# Redesigning a minibinder against ribosomal protein uS10

Target, small ribosomal subunit protein uS10 (possibly one domain of it): MSRGAPEMVDEPGKAFKDTGKTPVEPEVAIHRIRITLTSRNVKSLEKVCADLIRGAKDKNLKVKGPVRMPTKTLRITTRKTPCGEGSKTWDRFQMRIHKRLIDLHSPSEIVKQITSISIEPGVEVEVTIADA

Starting binder, a 94-residue minibinder: GAAERLGFEFIREDADGTRTFRDRDGNLVRVRRTPDGFELEILIDLDPALFRRLVRSERPRRRMRRAMIEYEEDWVAANLAIAVIILEFKRRHQ

Every structure and every binding outcome below was computed, none was measured, and whether any of these designs really binds is unknown.

## Strand 4 and the helices behind it

Trial 1 put D45Q and M64S into the starting design. With these mutations, the binder's complex with the target was predicted to form much less readily. D45, in a loop, had only glancing contact with target K80. M64, on helix 3, lay against target L74 and F93. The model found no reliable placement for the variant, so its new contacts cannot be read. One plausible reason is that serine is too small and polar to replace methionine against those hydrophobic residues. The starting design remained the best design so far.

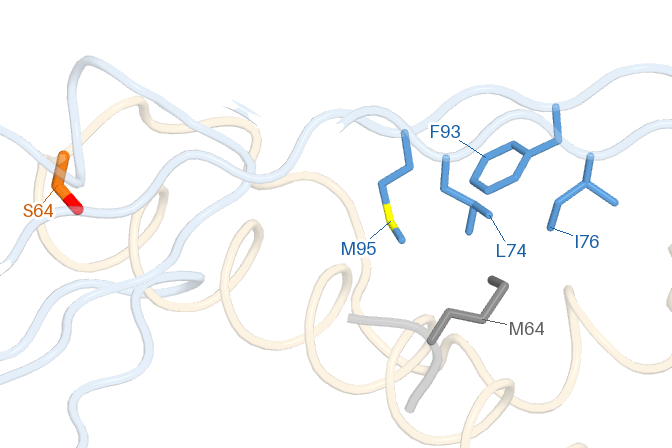
M64S, with the old side chain in gray, the new one in orange and target residues L74, I76, F93 and M95 in blue; the variant is laid onto the earlier pose. Dashes in these pictures mark polar contacts in a single prediction; the text follows the consensus of the predictions, so the two can differ.

Trial 2 combined D36Y and I42S. Binding after the two mutations was predicted to be much weaker. Loop residue D36 had hydrogen bonds with target T73, one of them backbone to backbone, and a salt bridge with target R75. I42, on strand 4, paired through its backbone with target T77 and R79. Again no trustworthy pose emerged. Tyrosine has no negative charge to offer R75, which may be part of the cause, but the two mutations cannot be separated. Neither was kept.

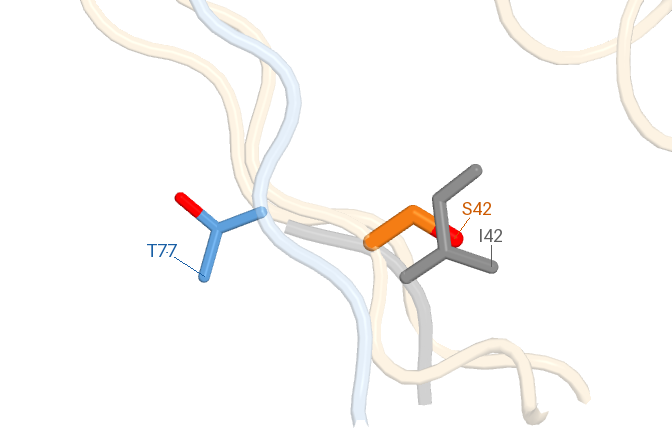
I42S on strand 4, shown beside target T77.

Trial 3 tested a variant with E41P and I82S, and its predicted verdict was destabilizing for binding. E41, on strand 4, formed a salt bridge with target R79, while I82, on helix 4, rested against target L74. The variant's placement was too uncertain to show what replaced those contacts. Proline carries no charge for R79 and generally suits a strand poorly, so it may have contributed; the polar serine at 82 may have as well. The starting design still stood.

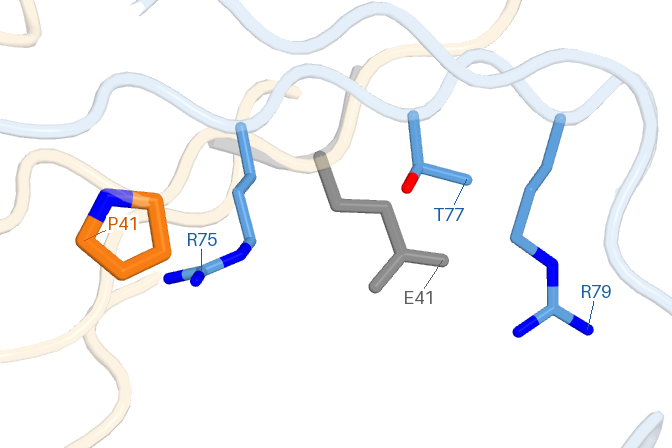
E41P, laid onto the earlier pose, near target R75, T77 and R79.

## Position 65 on helix 3, with its partners

Trial 4 made R65F and E72D. With both in place, the complex was predicted to form more readily. R65 had lain against target I97 and E124 and formed a salt bridge with E124. F65 gave up that charge pair but touched target T38, S39, R40, I97 and E124. In the loop, E72 had bridged to target K99; D72 bridged to both K72 and K99, and its backbone hydrogen-bonded to K72. The broader aromatic contact at 65 may have helped, though the shares of the two mutations are unknown. Both were carried forward in the new best design so far.

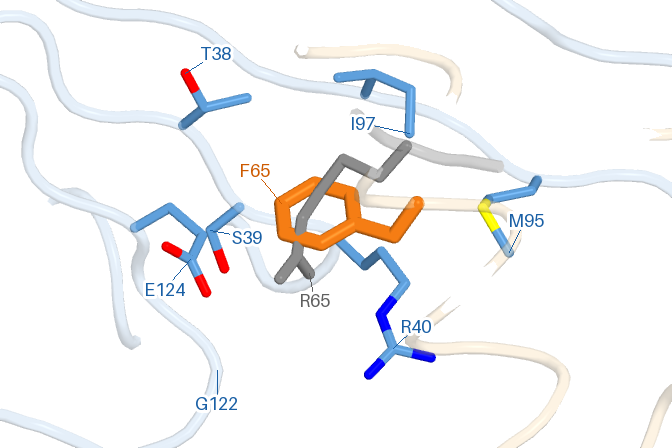
R65F on helix 3, among target T38, S39, R40, M95, I97, G122 and E124.

Trial 5 added F51Y and F65Q to that design. Binding was then predicted to be much weaker. F51, on helix 2, had covered target I76, T78, D91, R92 and F93. Y51 kept T78, D91 and F93 and gained a hydrogen bond to the backbone of F93. Q65 held most of the old contact area and added hydrogen bonds to T38 and R40. The contacts do not explain so large a drop; burying extra polar groups may have carried a cost. Both mutations were dropped.

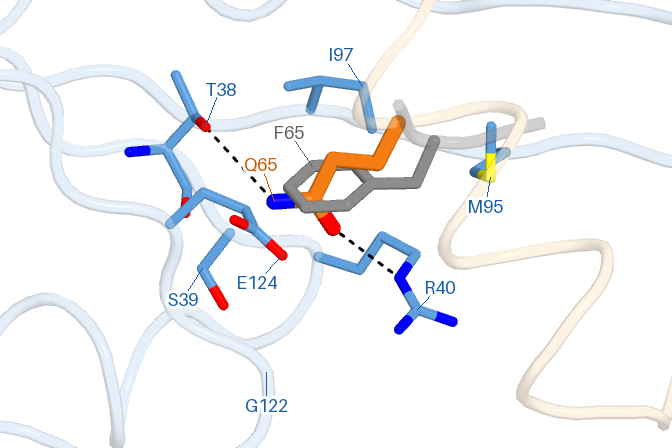
F65Q, with target T38, S39, R40, M95, I97, G122 and E124 drawn.

Trial 6 tested a variant with F65V and I86L, and its predicted verdict was neutral for binding. V65 touched only target R40, far less than F65 had. L86, on helix 4, stayed against target I76, as I86 had. The whole pose shifted: D36 lost its backbone bond with T73 and its salt bridge with R75, while E39 gained a salt bridge with R75. These losses and gains may have roughly cancelled. The best design so far was unchanged.

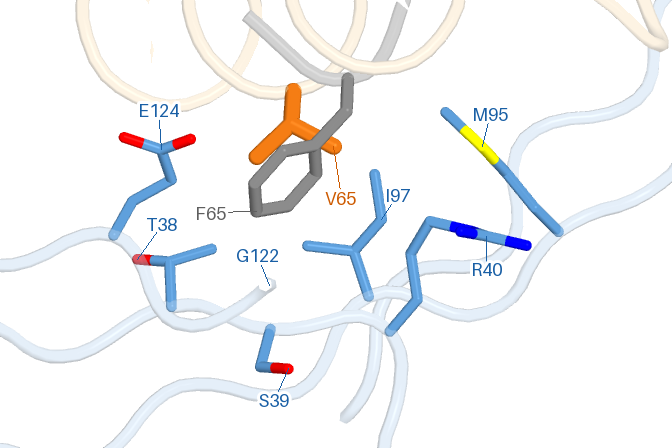
F65V, with target T38, S39, R40, M95, I97, G122 and E124 drawn.

Trial 7 paired L40F with F65Y. With these mutations, the complex was predicted to form less readily. L40, on strand 4, had backbone bonds with target R75 and T77 and lay against I76. F40 kept only the R75 bond and leaned on L74 instead. Y65 hydrogen-bonded to T38, including its backbone, and still touched R40, M95, I97 and E124. Elsewhere, D36 and E41 lost their salt bridges with R75 and R79. The bulkier side chain at 40 may have disturbed the strand, but Y65 could also have played a part. Neither mutation was kept.

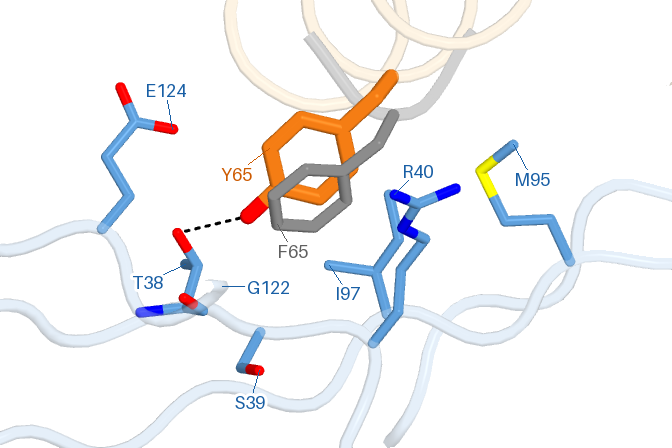
F65Y, with target T38, S39, R40, M95, I97, G122 and E124 drawn.

Trial 8 introduced F51A and F65K. Binding after this pair was predicted to be much weaker. A51 made no lasting contact with the target, where F51 had touched five residues. K65 rested against target I97 and E124 and formed a salt bridge with E124, but lost T38, S39 and R40. The salt bridges from R52 to D91 and from E58 to R40 also vanished. Alanine is probably too small to fill the space left by phenylalanine. The best design so far kept F51 and F65.

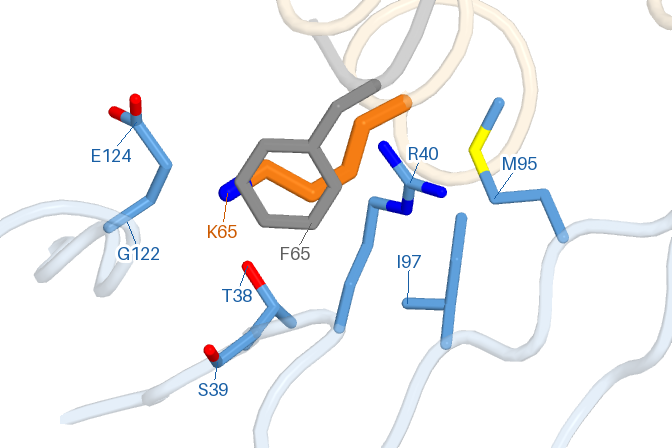
F65K, with target T38, S39, R40, M95, I97, G122 and E124 drawn.

## The charged patch near target D91 and R40

Trial 9 tested a variant with R52Y and E58I, and its predicted verdict was destabilizing for binding. R52, on helix 2, had formed a salt bridge with target D91, and E58, on helix 3, had formed one with target R40. Neither Y52 nor I58 kept a stable contact with the target. The likely reason is lost charge pairing, since neither new side chain carries a charge, though the trial cannot say which loss mattered more. Both mutations were set aside.

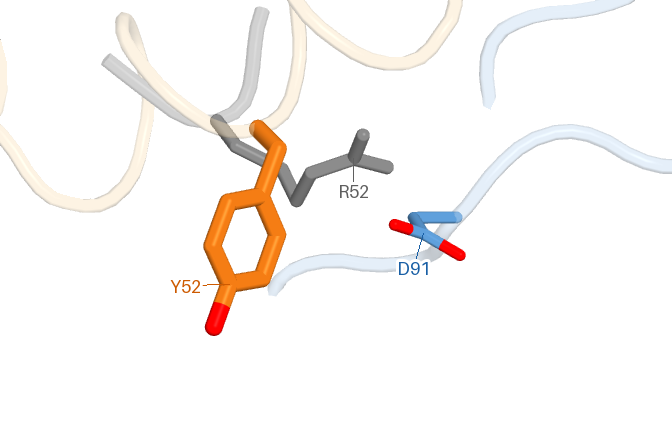
R52Y on helix 2, facing target D91.

Trial 10 made F38L and R61Q. With them, the complex was predicted to form more readily. On strand 4, L38 kept the backbone bonds that F38 had with target T73 and R75. On helix 3, R61 had touched target F93 and M95 while sitting close to R40, a residue of like charge. Q61 kept both hydrophobic neighbours and hydrogen-bonded to R40. Relief of that repulsion may explain the gain, although a contribution from L38 cannot be excluded. Both mutations entered the new best design so far.

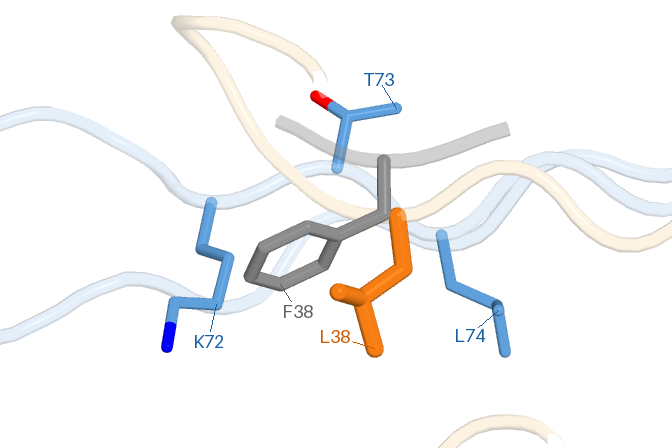
F38L on strand 4, beside target K72, T73 and L74.

## The start of strand 4 and the loop at 72

Trial 11 changed L38K and D72N. Binding was predicted to be weaker as a result. K38 held its backbone bond with target T73 but lost the one with R75. N72 kept its backbone hydrogen bond to target K72 but not the salt bridge that D72 had made there. Asparagine is neutral, so the lost attraction to K72 may be part of the reason, alongside the change at 38. L38 and D72 stayed.

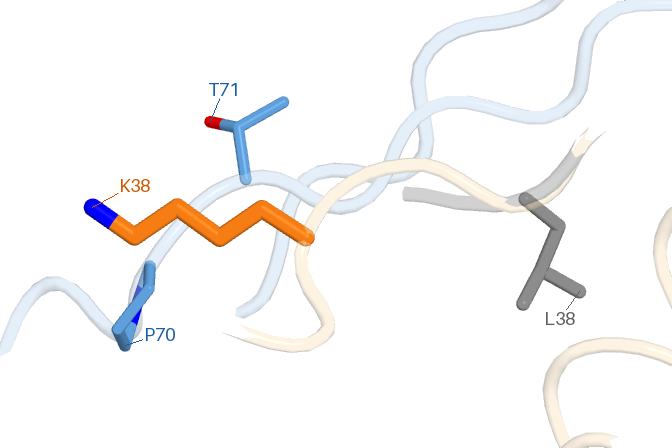
L38K near target P70 and T71, with the old binder laid onto the new pose.

Trial 12 tested a variant with L38P and L40Y, and its predicted verdict was destabilizing for binding. P38 touched target T73 and R75 but had neither of the backbone bonds L38 had made with them. Y40 merely grazed T73 and R75, losing its backbone bonds with R75 and T77 and its contact with I76. Proline's poor fit to strand pairing is a likely contributor, but position 40 changed too. The best design so far was unaltered.

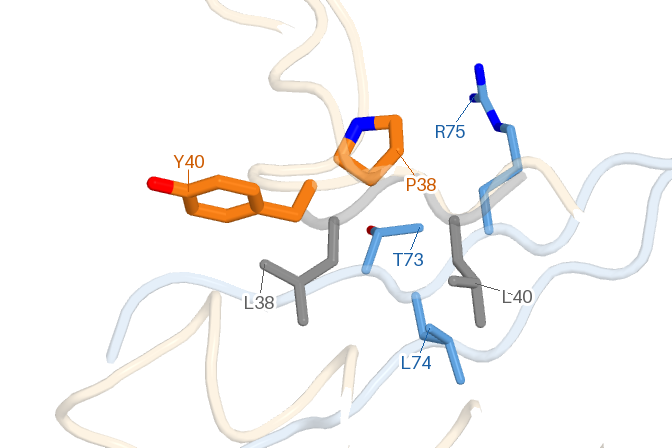
L38P and L40Y near target T73, L74 and R75, with the old binder laid onto the new pose.

Trial 13 brought in D36I and E39R. With both, the complex was predicted to form much less readily. D36 had a backbone bond with target T73 and a salt bridge with target R75, and E39, on strand 4, lay against R75. No dependable pose was found for the variant. Together the mutations removed two negative charges near R75 and added a positive one, so repulsion is a reasonable inference. Neither was kept.

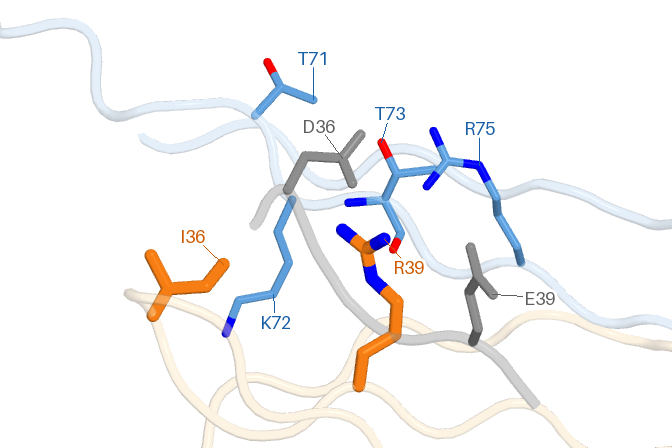
D36I and E39R, laid onto the earlier pose, near target T71, K72, T73 and R75.

## The far end of strand 4, helix 3 and the loop again

Trial 14 combined I44V and D45E. Binding was predicted to be about the same. V44, near the end of strand 4, lost the backbone bond that I44 had with target R79 and only skimmed that residue. E45 moved from a glancing touch on K80 to contact with T81, and L46 came to rest against T78. Both swaps preserve the general character of the side chain, which may be why little changed. The best design so far was retained.

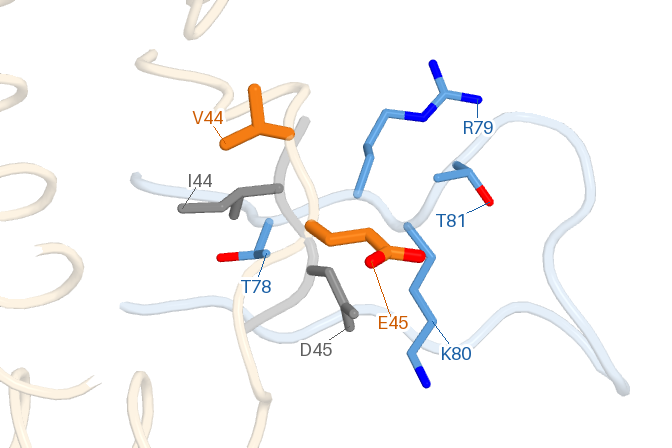
I44V and D45E near target T78, R79, K80 and T81.

Trial 15 tested a variant with I42L and M68W, and its predicted verdict was destabilizing for binding. L42 kept its backbone bonds with target T77 and R79 and added contact with T78. W68, on helix 3, touched K72 and T73 as well as the L74 and I97 that M68 had reached. The one listed loss was D72's backbone bond to K72. These contacts do not account for the result; tryptophan's bulk may have carried a cost they do not show. Both mutations were dropped.

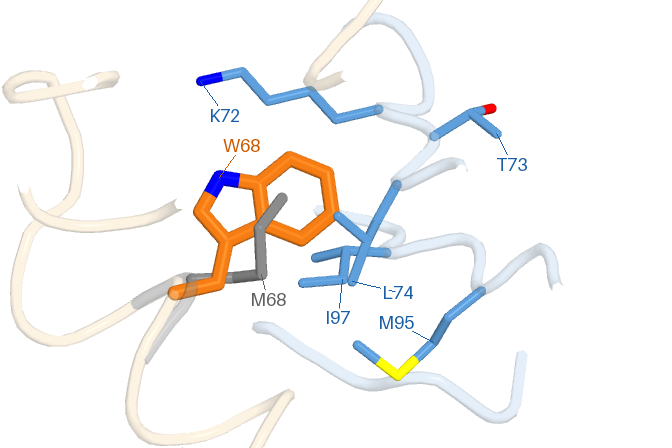
M68W on helix 3, among target K72, T73, L74, M95 and I97.

Trial 16 made E41N and D72L. With these, the complex was predicted to form less readily. N41 lost the salt bridge with target R79 and only brushed T77. L72 lost both the backbone bond and the salt bridge to K72, leaving a slight touch. Each mutation removed a negative charge facing a positive target residue, the probable reason, though their effects were not separated. Neither was adopted.

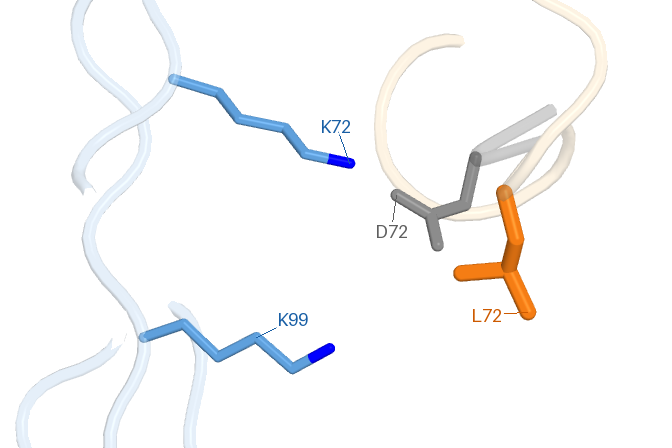
D72L in the loop, near target K72 and K99.

## What this target wants from a binder

The design from trial 10 remained the best overall, and was predicted to bind far better than the starting one. It carries F38L, R61Q, R65F and E72D: GAAERLGFEFIREDADGTRTFRDRDGNLVRVRRTPDGLELEILIDLDPALFRRLVRSERPQRRMFRAMIEYDEDWVAANLAIAVIILEFKRRHQ

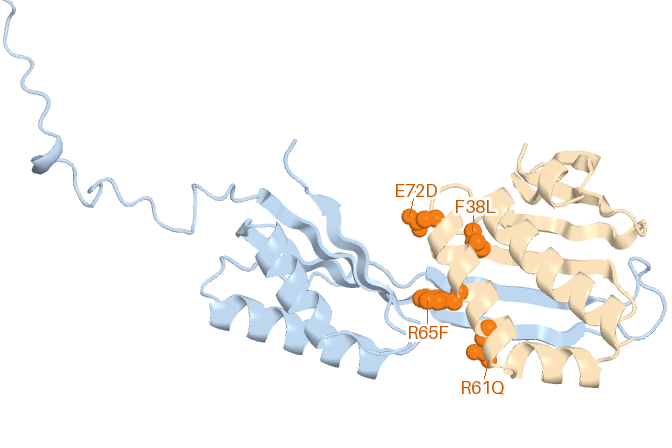
The whole final complex, with the target in pale blue, the binder in pale orange and the side chains that differ from the start as orange spheres.

Mutations always came in pairs, so these lessons are what the predictions favor, not proof about single positions.

Strand 4 should pair cleanly with the target strand from T73 to R79. Leucine is favored at 38 and 40: lysine or proline at 38, and phenylalanine or tyrosine at 40, all appeared in weaker predicted designs. Proline is best avoided along this strand, as is serine at 42.

The target's positive residues call for acids. Keep D36 and E39 near R75, E41 near R79, and D72 near K72. On the helices, keep R52 for D91 and E58 for R40, and avoid a positive charge at 61, where glutamine can bond with R40.

The hydrophobic patch calls for side chains that fill it. F51 looks important, since tyrosine and alanine there both came with large predicted losses, each time alongside a change at 65. Methionine at 64 and 68 and isoleucine at 82 are the safer choices; leucine at 86 appeared tolerable. At 65, phenylalanine is favored and valine may serve, whereas glutamine, lysine and tyrosine each accompanied a predicted loss.